Student: What surface does this minibinder cover on the PAZ domain of chicken Piwi-like protein 1?

Target: TVLDFMYSLYEQVEERRFRDACAKELIGVIVLTKYNNRTYRVDDIDWDANPQCTFRRADGSEISYIDYYKRQYNQDISDLNQPVLISQYRRKRGNVTVGPVVLIPELCYLTG

Starting binder: QDDMDDDQLVAYLDYMAENWEEFREEDPDDADLFQMYFSHRAQKRGGRAREAFDRFLAAIARQ

Tutor: It covers hydrophobic and aromatic side chains, a valine-rich loop and several flanking arginines, mainly with the second of its three helices. The structures and binding effects discussed here are all predictions, not measurements.

Student: What does Asp27→Lys + Phe53→Ile do?

Tutor: Binder Asp27 forms salt bridges from a loop to target Arg38 and Arg90; Phe53, in helix 3, rests against target Arg56. Predicted binding is far weaker, with no reliable placement of the binder. Charge repulsion is plausible, but either mutation could be responsible.

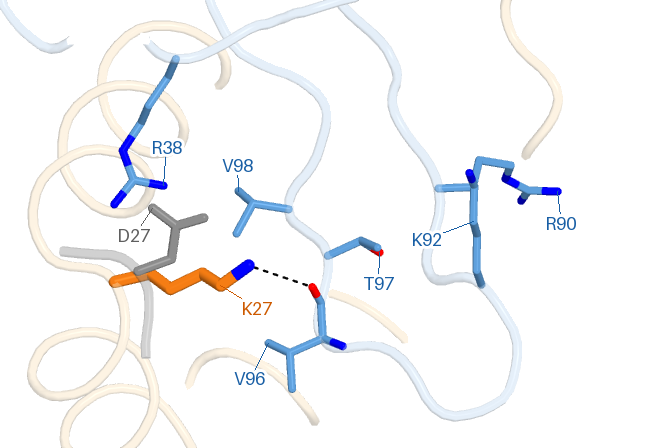
Asp27→Lys, with the old side chain gray, the new one orange, and target residues including Arg38 and Arg90 blue. The close-ups each come from a single predicted structure, whose polar contacts are dashed; the text follows the consensus of the predictions, so the two can differ.

Student: And Leu33→Gly?

Tutor: This helix 2 leucine lies against target Val101. The mutant is a poorer predicted binder. Glycine hardly reaches the target, and binder Tyr37 also loses Val101, suggesting that hydrophobic bulk supports this patch.

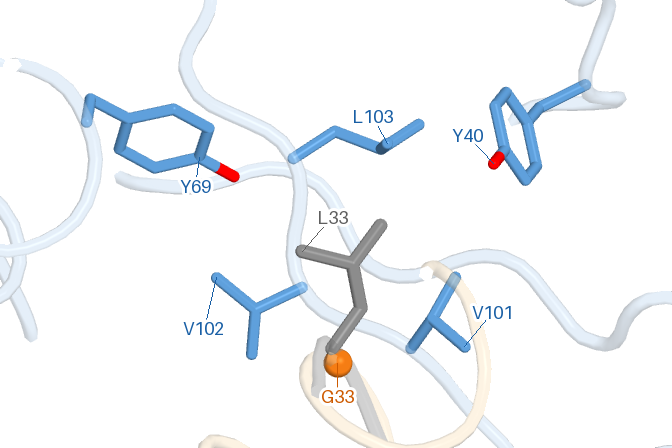
Leu33→Gly near target Val101 and Val102.

Student: What about Asp29→Val?

Tutor: The aspartate, in helix 2, hydrogen-bonds to target Asn36 and Tyr73. Predicted binding is essentially unchanged, so Asp29 stays. Valine meets target Arg38 and binder Leu33 gains target Tyr40, perhaps offsetting the lost bonds.

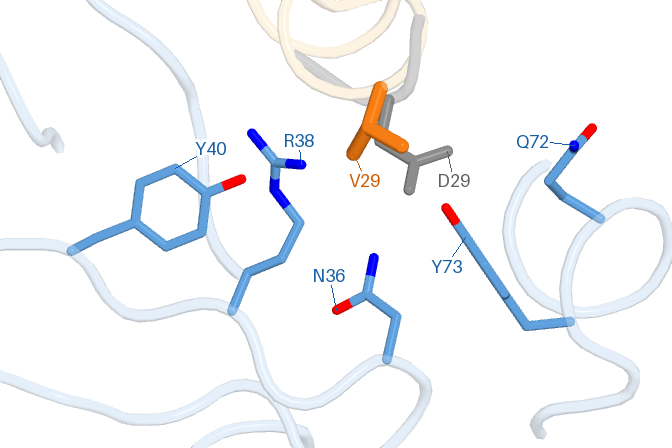
Asp29→Val beside target Asn36, Arg38 and Tyr73.

Student: How does Phe23→Leu + Phe34→Thr fare?

Tutor: Phe23 in helix 1 touches target Val98, and Phe34 in helix 2 touches target Gly99. This is a better predicted binder and becomes the parent sequence, the basis for further mutations and comparisons. Leucine contacts target Val96 and Val98, threonine hydrogen-bonds to the backbone of target Pro100, and binder Leu33 pairs backbones with target Val102. Smaller side chains may fit this stretch more closely, though neither mutation is isolated.

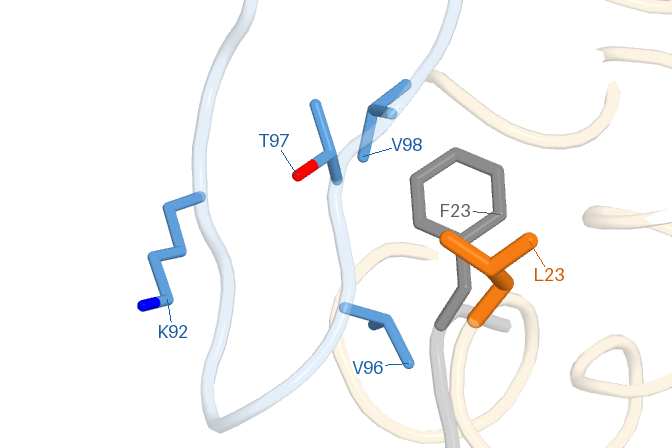
Phe23→Leu beside target Val96 and Val98.

Student: What happens with Gln43→Glu?

Tutor: This helix 2 glutamine has no lasting target contact. Predicted binding is stronger, and the mutation joins the parent sequence. Glutamate has no lasting contact either. Binder Met16 gains target Val98 and Thr34 bonds to the backbone of target Gly99, but nothing at position 43 explains the gain.

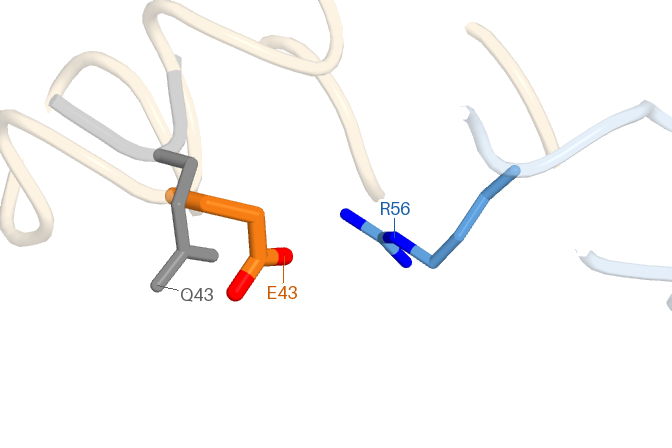
Gln43→Glu with target Arg56.

Student: And Gln35→Glu?

Tutor: The glutamine, also in helix 2, leans on target Phe55. Predicted binding weakens. Glutamate keeps that contact and adds a salt bridge to target Arg57, but binder Arg24 now sits near that like charge, and helix 1 loses contacts with target Val96, Thr97 and Val98. Those costs may outweigh the bridge.

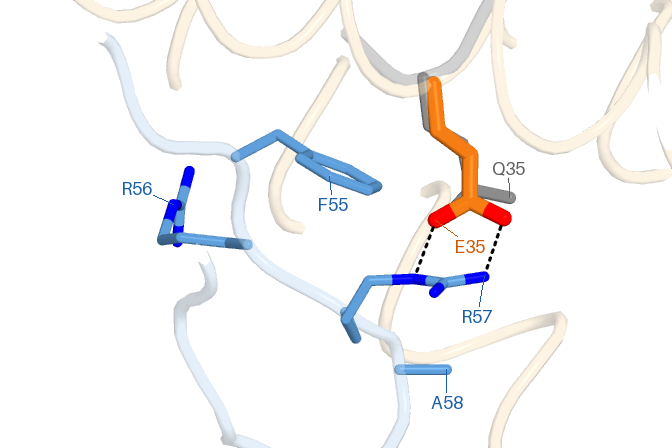
Gln35→Glu near target Phe55 and Arg57.

Student: What about Asp30→Trp + Met36→Phe?

Tutor: Both are in helix 2. Asp30 pairs with target Arg38, hydrogen-bonds to Tyr40 and touches Val101; Met36 nestles among target Phe55, Tyr65, Tyr68 and Val102. The mutant is a far poorer predicted binder. Tryptophan trades target Arg38 and Tyr40 for Val98 and Gly99, while phenylalanine keeps only the aromatic partners. Losing the aspartate's polar bonds probably contributes.

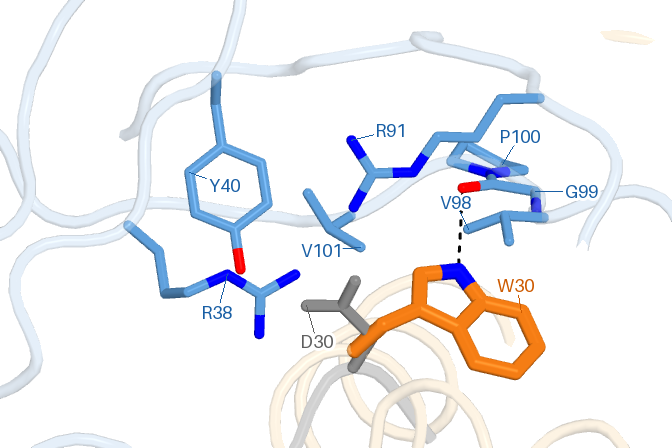
Asp30→Trp among target Arg38, Tyr40 and Val98.

Student: What comes of Thr34→Phe + Phe53→Gln?

Tutor: Binder Thr34 touches target Val98 and bonds to the backbone of Gly99 and Pro100; Phe53 lies against target Arg56. Predicted binding is much weaker. Both replacements only graze the target, so lost hydrogen bonds, lost packing or both could account for it.

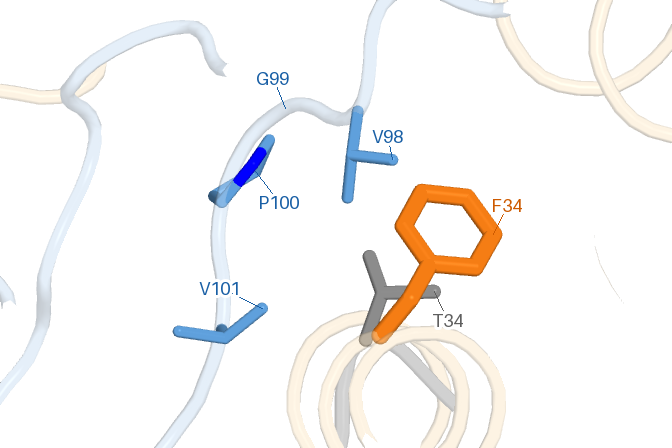
Thr34→Phe beside target Gly99 and Pro100.

Student: And Ser39→Thr?

Tutor: This helix 2 serine touches target Phe55 and hydrogen-bonds to the backbone of Arg56. The result is a far poorer predicted binder. Threonine keeps both interactions, so local contacts don't explain it. Binder Tyr12 and Tyr15 lose contacts with the target loop; perhaps the extra methyl shifts the binder.

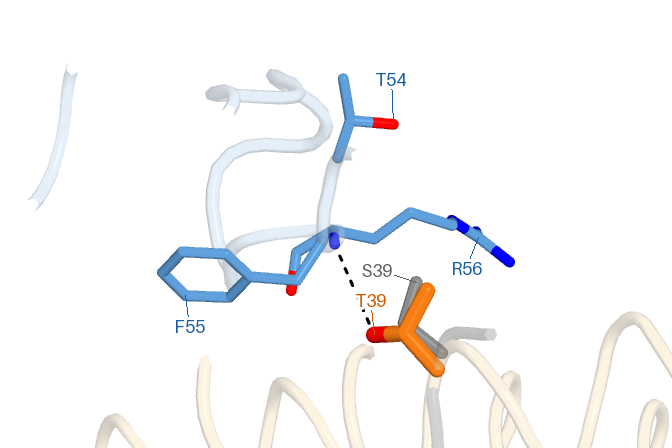
Ser39→Thr near target Phe55 and Arg56.

Student: How about Asp29→Val + Asp32→Trp?

Tutor: These helix 2 aspartates hydrogen-bond to target Tyr73 and Tyr68, respectively. Predicted binding is far weaker, and the bound arrangement is uncertain. Since Asp29→Val alone is neutral in the starting sequence, the bulky tryptophan is the likelier cause.

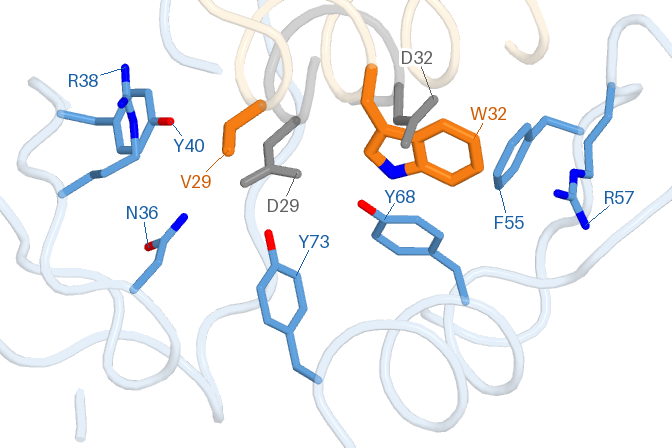
Asp29→Val + Asp32→Trp with target Tyr68 and Tyr73.

Student: What does Gln1→Ser + Tyr12→Asn do?

Tutor: The binder's terminal Gln1 brushes target Asp44. Tyr12, in helix 1, bonds to the backbone of target Thr97 and Val98 and lies across Val98 and Gly99. This better predicted binder becomes the parent sequence. Serine still only brushes Asp44, and asparagine scarcely reaches Gly99, so the contacts leave the gain unexplained.

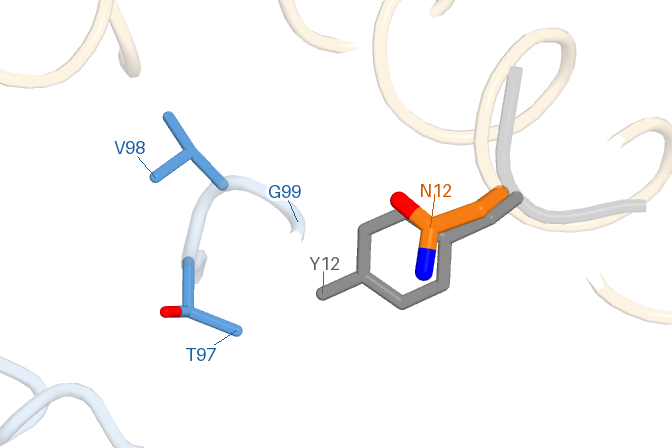
Tyr12→Asn near target Thr97, Val98 and Gly99.

Student: And Asp30→Glu + Leu57→Met?

Tutor: Binder Asp30 now bridges target Arg38 and Arg90 while bonding to Tyr40; Leu57, in helix 3, contacts target Arg56 and Arg57. Predicted binding is much weaker. Methionine retains both partners, whereas glutamate keeps Tyr40 but loses both salt bridges. Its extra length may misplace the charge.

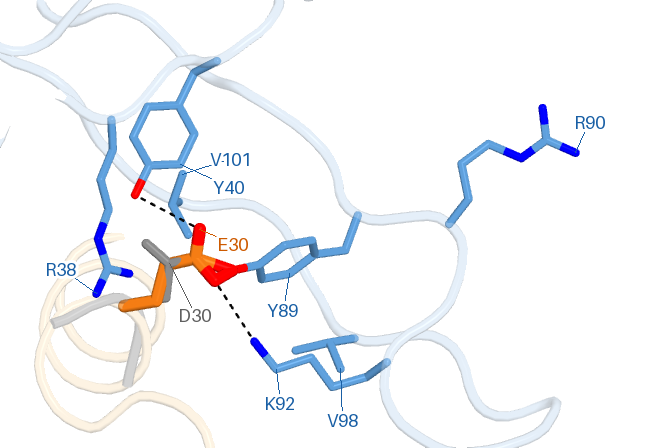
Asp30→Glu among target Arg38, Tyr40 and Arg90.

Student: What about Asn12→Tyr + Leu57→Met?

Tutor: Binder Asn12 skims target Gly99, and Leu57 rests on target Arg56 and Arg57. This is a far poorer predicted binder. Methionine again keeps its partners. Tyrosine bonds to the target loop's backbone, but binder Tyr15, Met16 and Leu23 each lose a contact there. The ring may displace them, although methionine could also be costly.

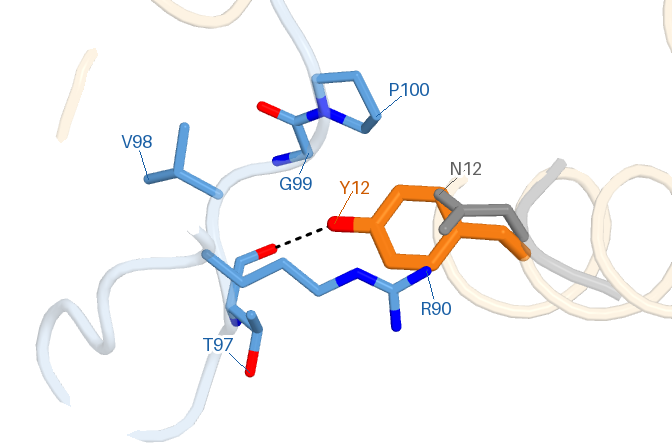
Asn12→Tyr beside target Arg90, Thr97 and Gly99.

Student: How does Asp2→Asn + Asp32→Thr fare?

Tutor: Asp2, in the binder's opening loop, has a backbone hydrogen bond with target Asp44; Asp32 bonds to and touches target Tyr68. Predicted binding is about the same, and the parent sequence stands. Asparagine adds a bond to target Gln88, while threonine contacts target Phe55 and Tyr68 without the hydrogen bond, which therefore seems replaceable.

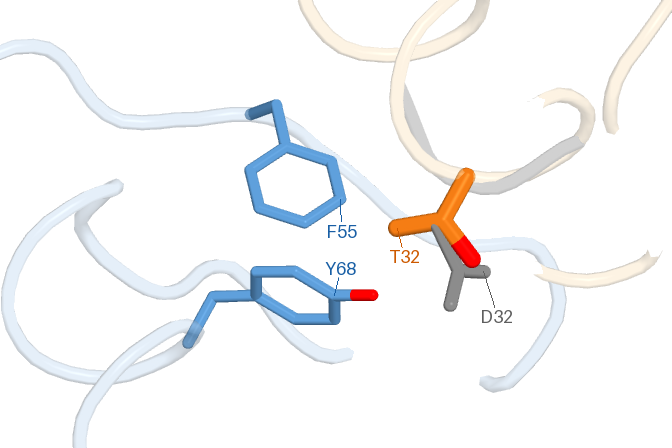
Asp32→Thr with target Phe55 and Tyr68.

Student: And Asn12→Tyr + Asp30→Glu?

Tutor: Binder Asn12 hardly meets the target, while Asp30 holds target Arg38, Arg90, Tyr40 and Val101. Predicted binding is far weaker. Tyrosine bonds to the loop backbone again; glutamate keeps target Arg38 and Tyr40 but swaps Arg90 and Val101 for Arg91 and Val98. Geometry may matter beyond charge, though neither mutation appears alone.

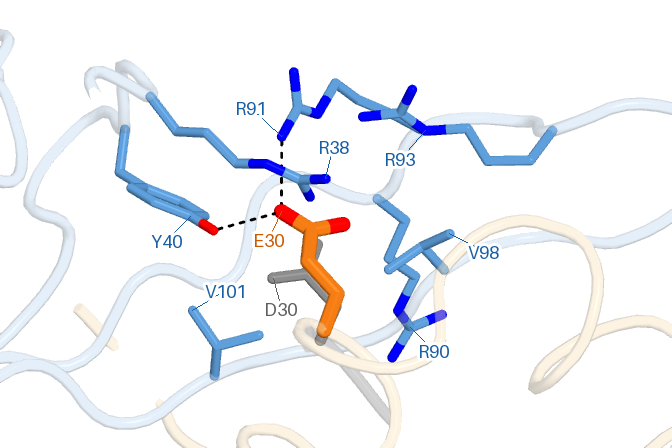
Asp30→Glu near target Arg38, Arg90 and Arg91.

Student: What happens with Asp2→Tyr + Asp30→Val?

Tutor: Binder Asp2 bonds to target Asp44, and Asp30 to target Arg38, Arg90 and Tyr40. The mutant is a poorer predicted binder. Tyrosine moves to target Asp43 and Gln88; valine touches target Tyr40, Tyr89 and Val98 without polar bonds. A new salt bridge between binder Glu26 and target Arg91 may soften that loss.

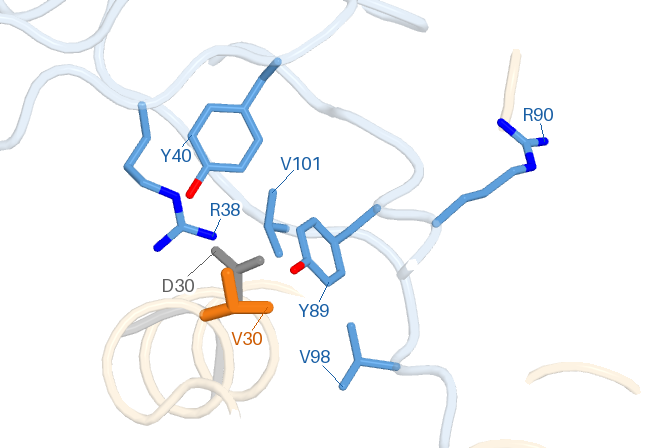
Asp30→Val beside target Tyr40, Tyr89 and Val98.

Student: Which design is best overall?

Tutor: The one carrying Gln1→Ser + Tyr12→Asn + Phe23→Leu + Phe34→Thr + Gln43→Glu. It is a far better predicted binder than the start, with a confidently modelled interface.

Final binder: SDDMDDDQLVANLDYMAENWEELREEDPDDADLTQMYFSHRAEKRGGRAREAFDRFLAAIARQ

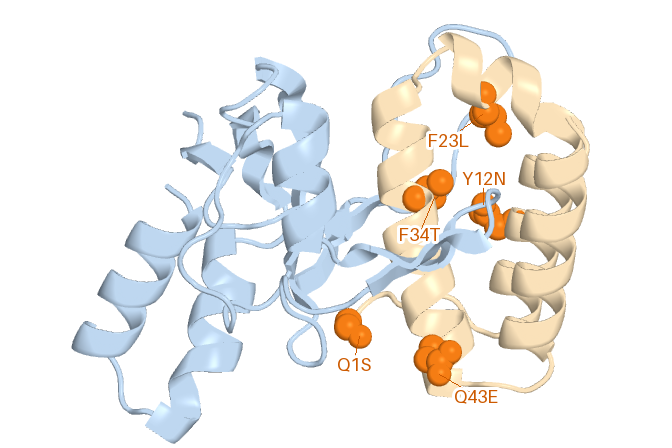
The final complex, with the target pale blue, the binder pale orange and the changed side chains as orange spheres.

Student: So what does this target want from a binder?

Tutor: The predictions favor an interface centred on helix 2: a short acid at 30 for target Arg38, Arg90 and Tyr40; leucine at 33 for target Val101; and small serine at 39 beside target Phe55. They also favor leucine at 23 together with threonine at 34, for the target loop's valines and backbone, and, less explicably, glutamate at 43 and the pairing of Ser1 with Asn12. The best design keeps Met36 among the target's aromatics, and Phe53 and Leu57 against target Arg56, though their separate contributions are unknown.

The predictions disfavor glycine at 33, glutamate at 35 and threonine at 39, as well as combinations that replace Asp30, put lysine at 27, or place large rings at 12, 32 or 34. An added contact is no guarantee, since poorer predicted binders often gain one while helix 1 loses part of its hold on the target loop.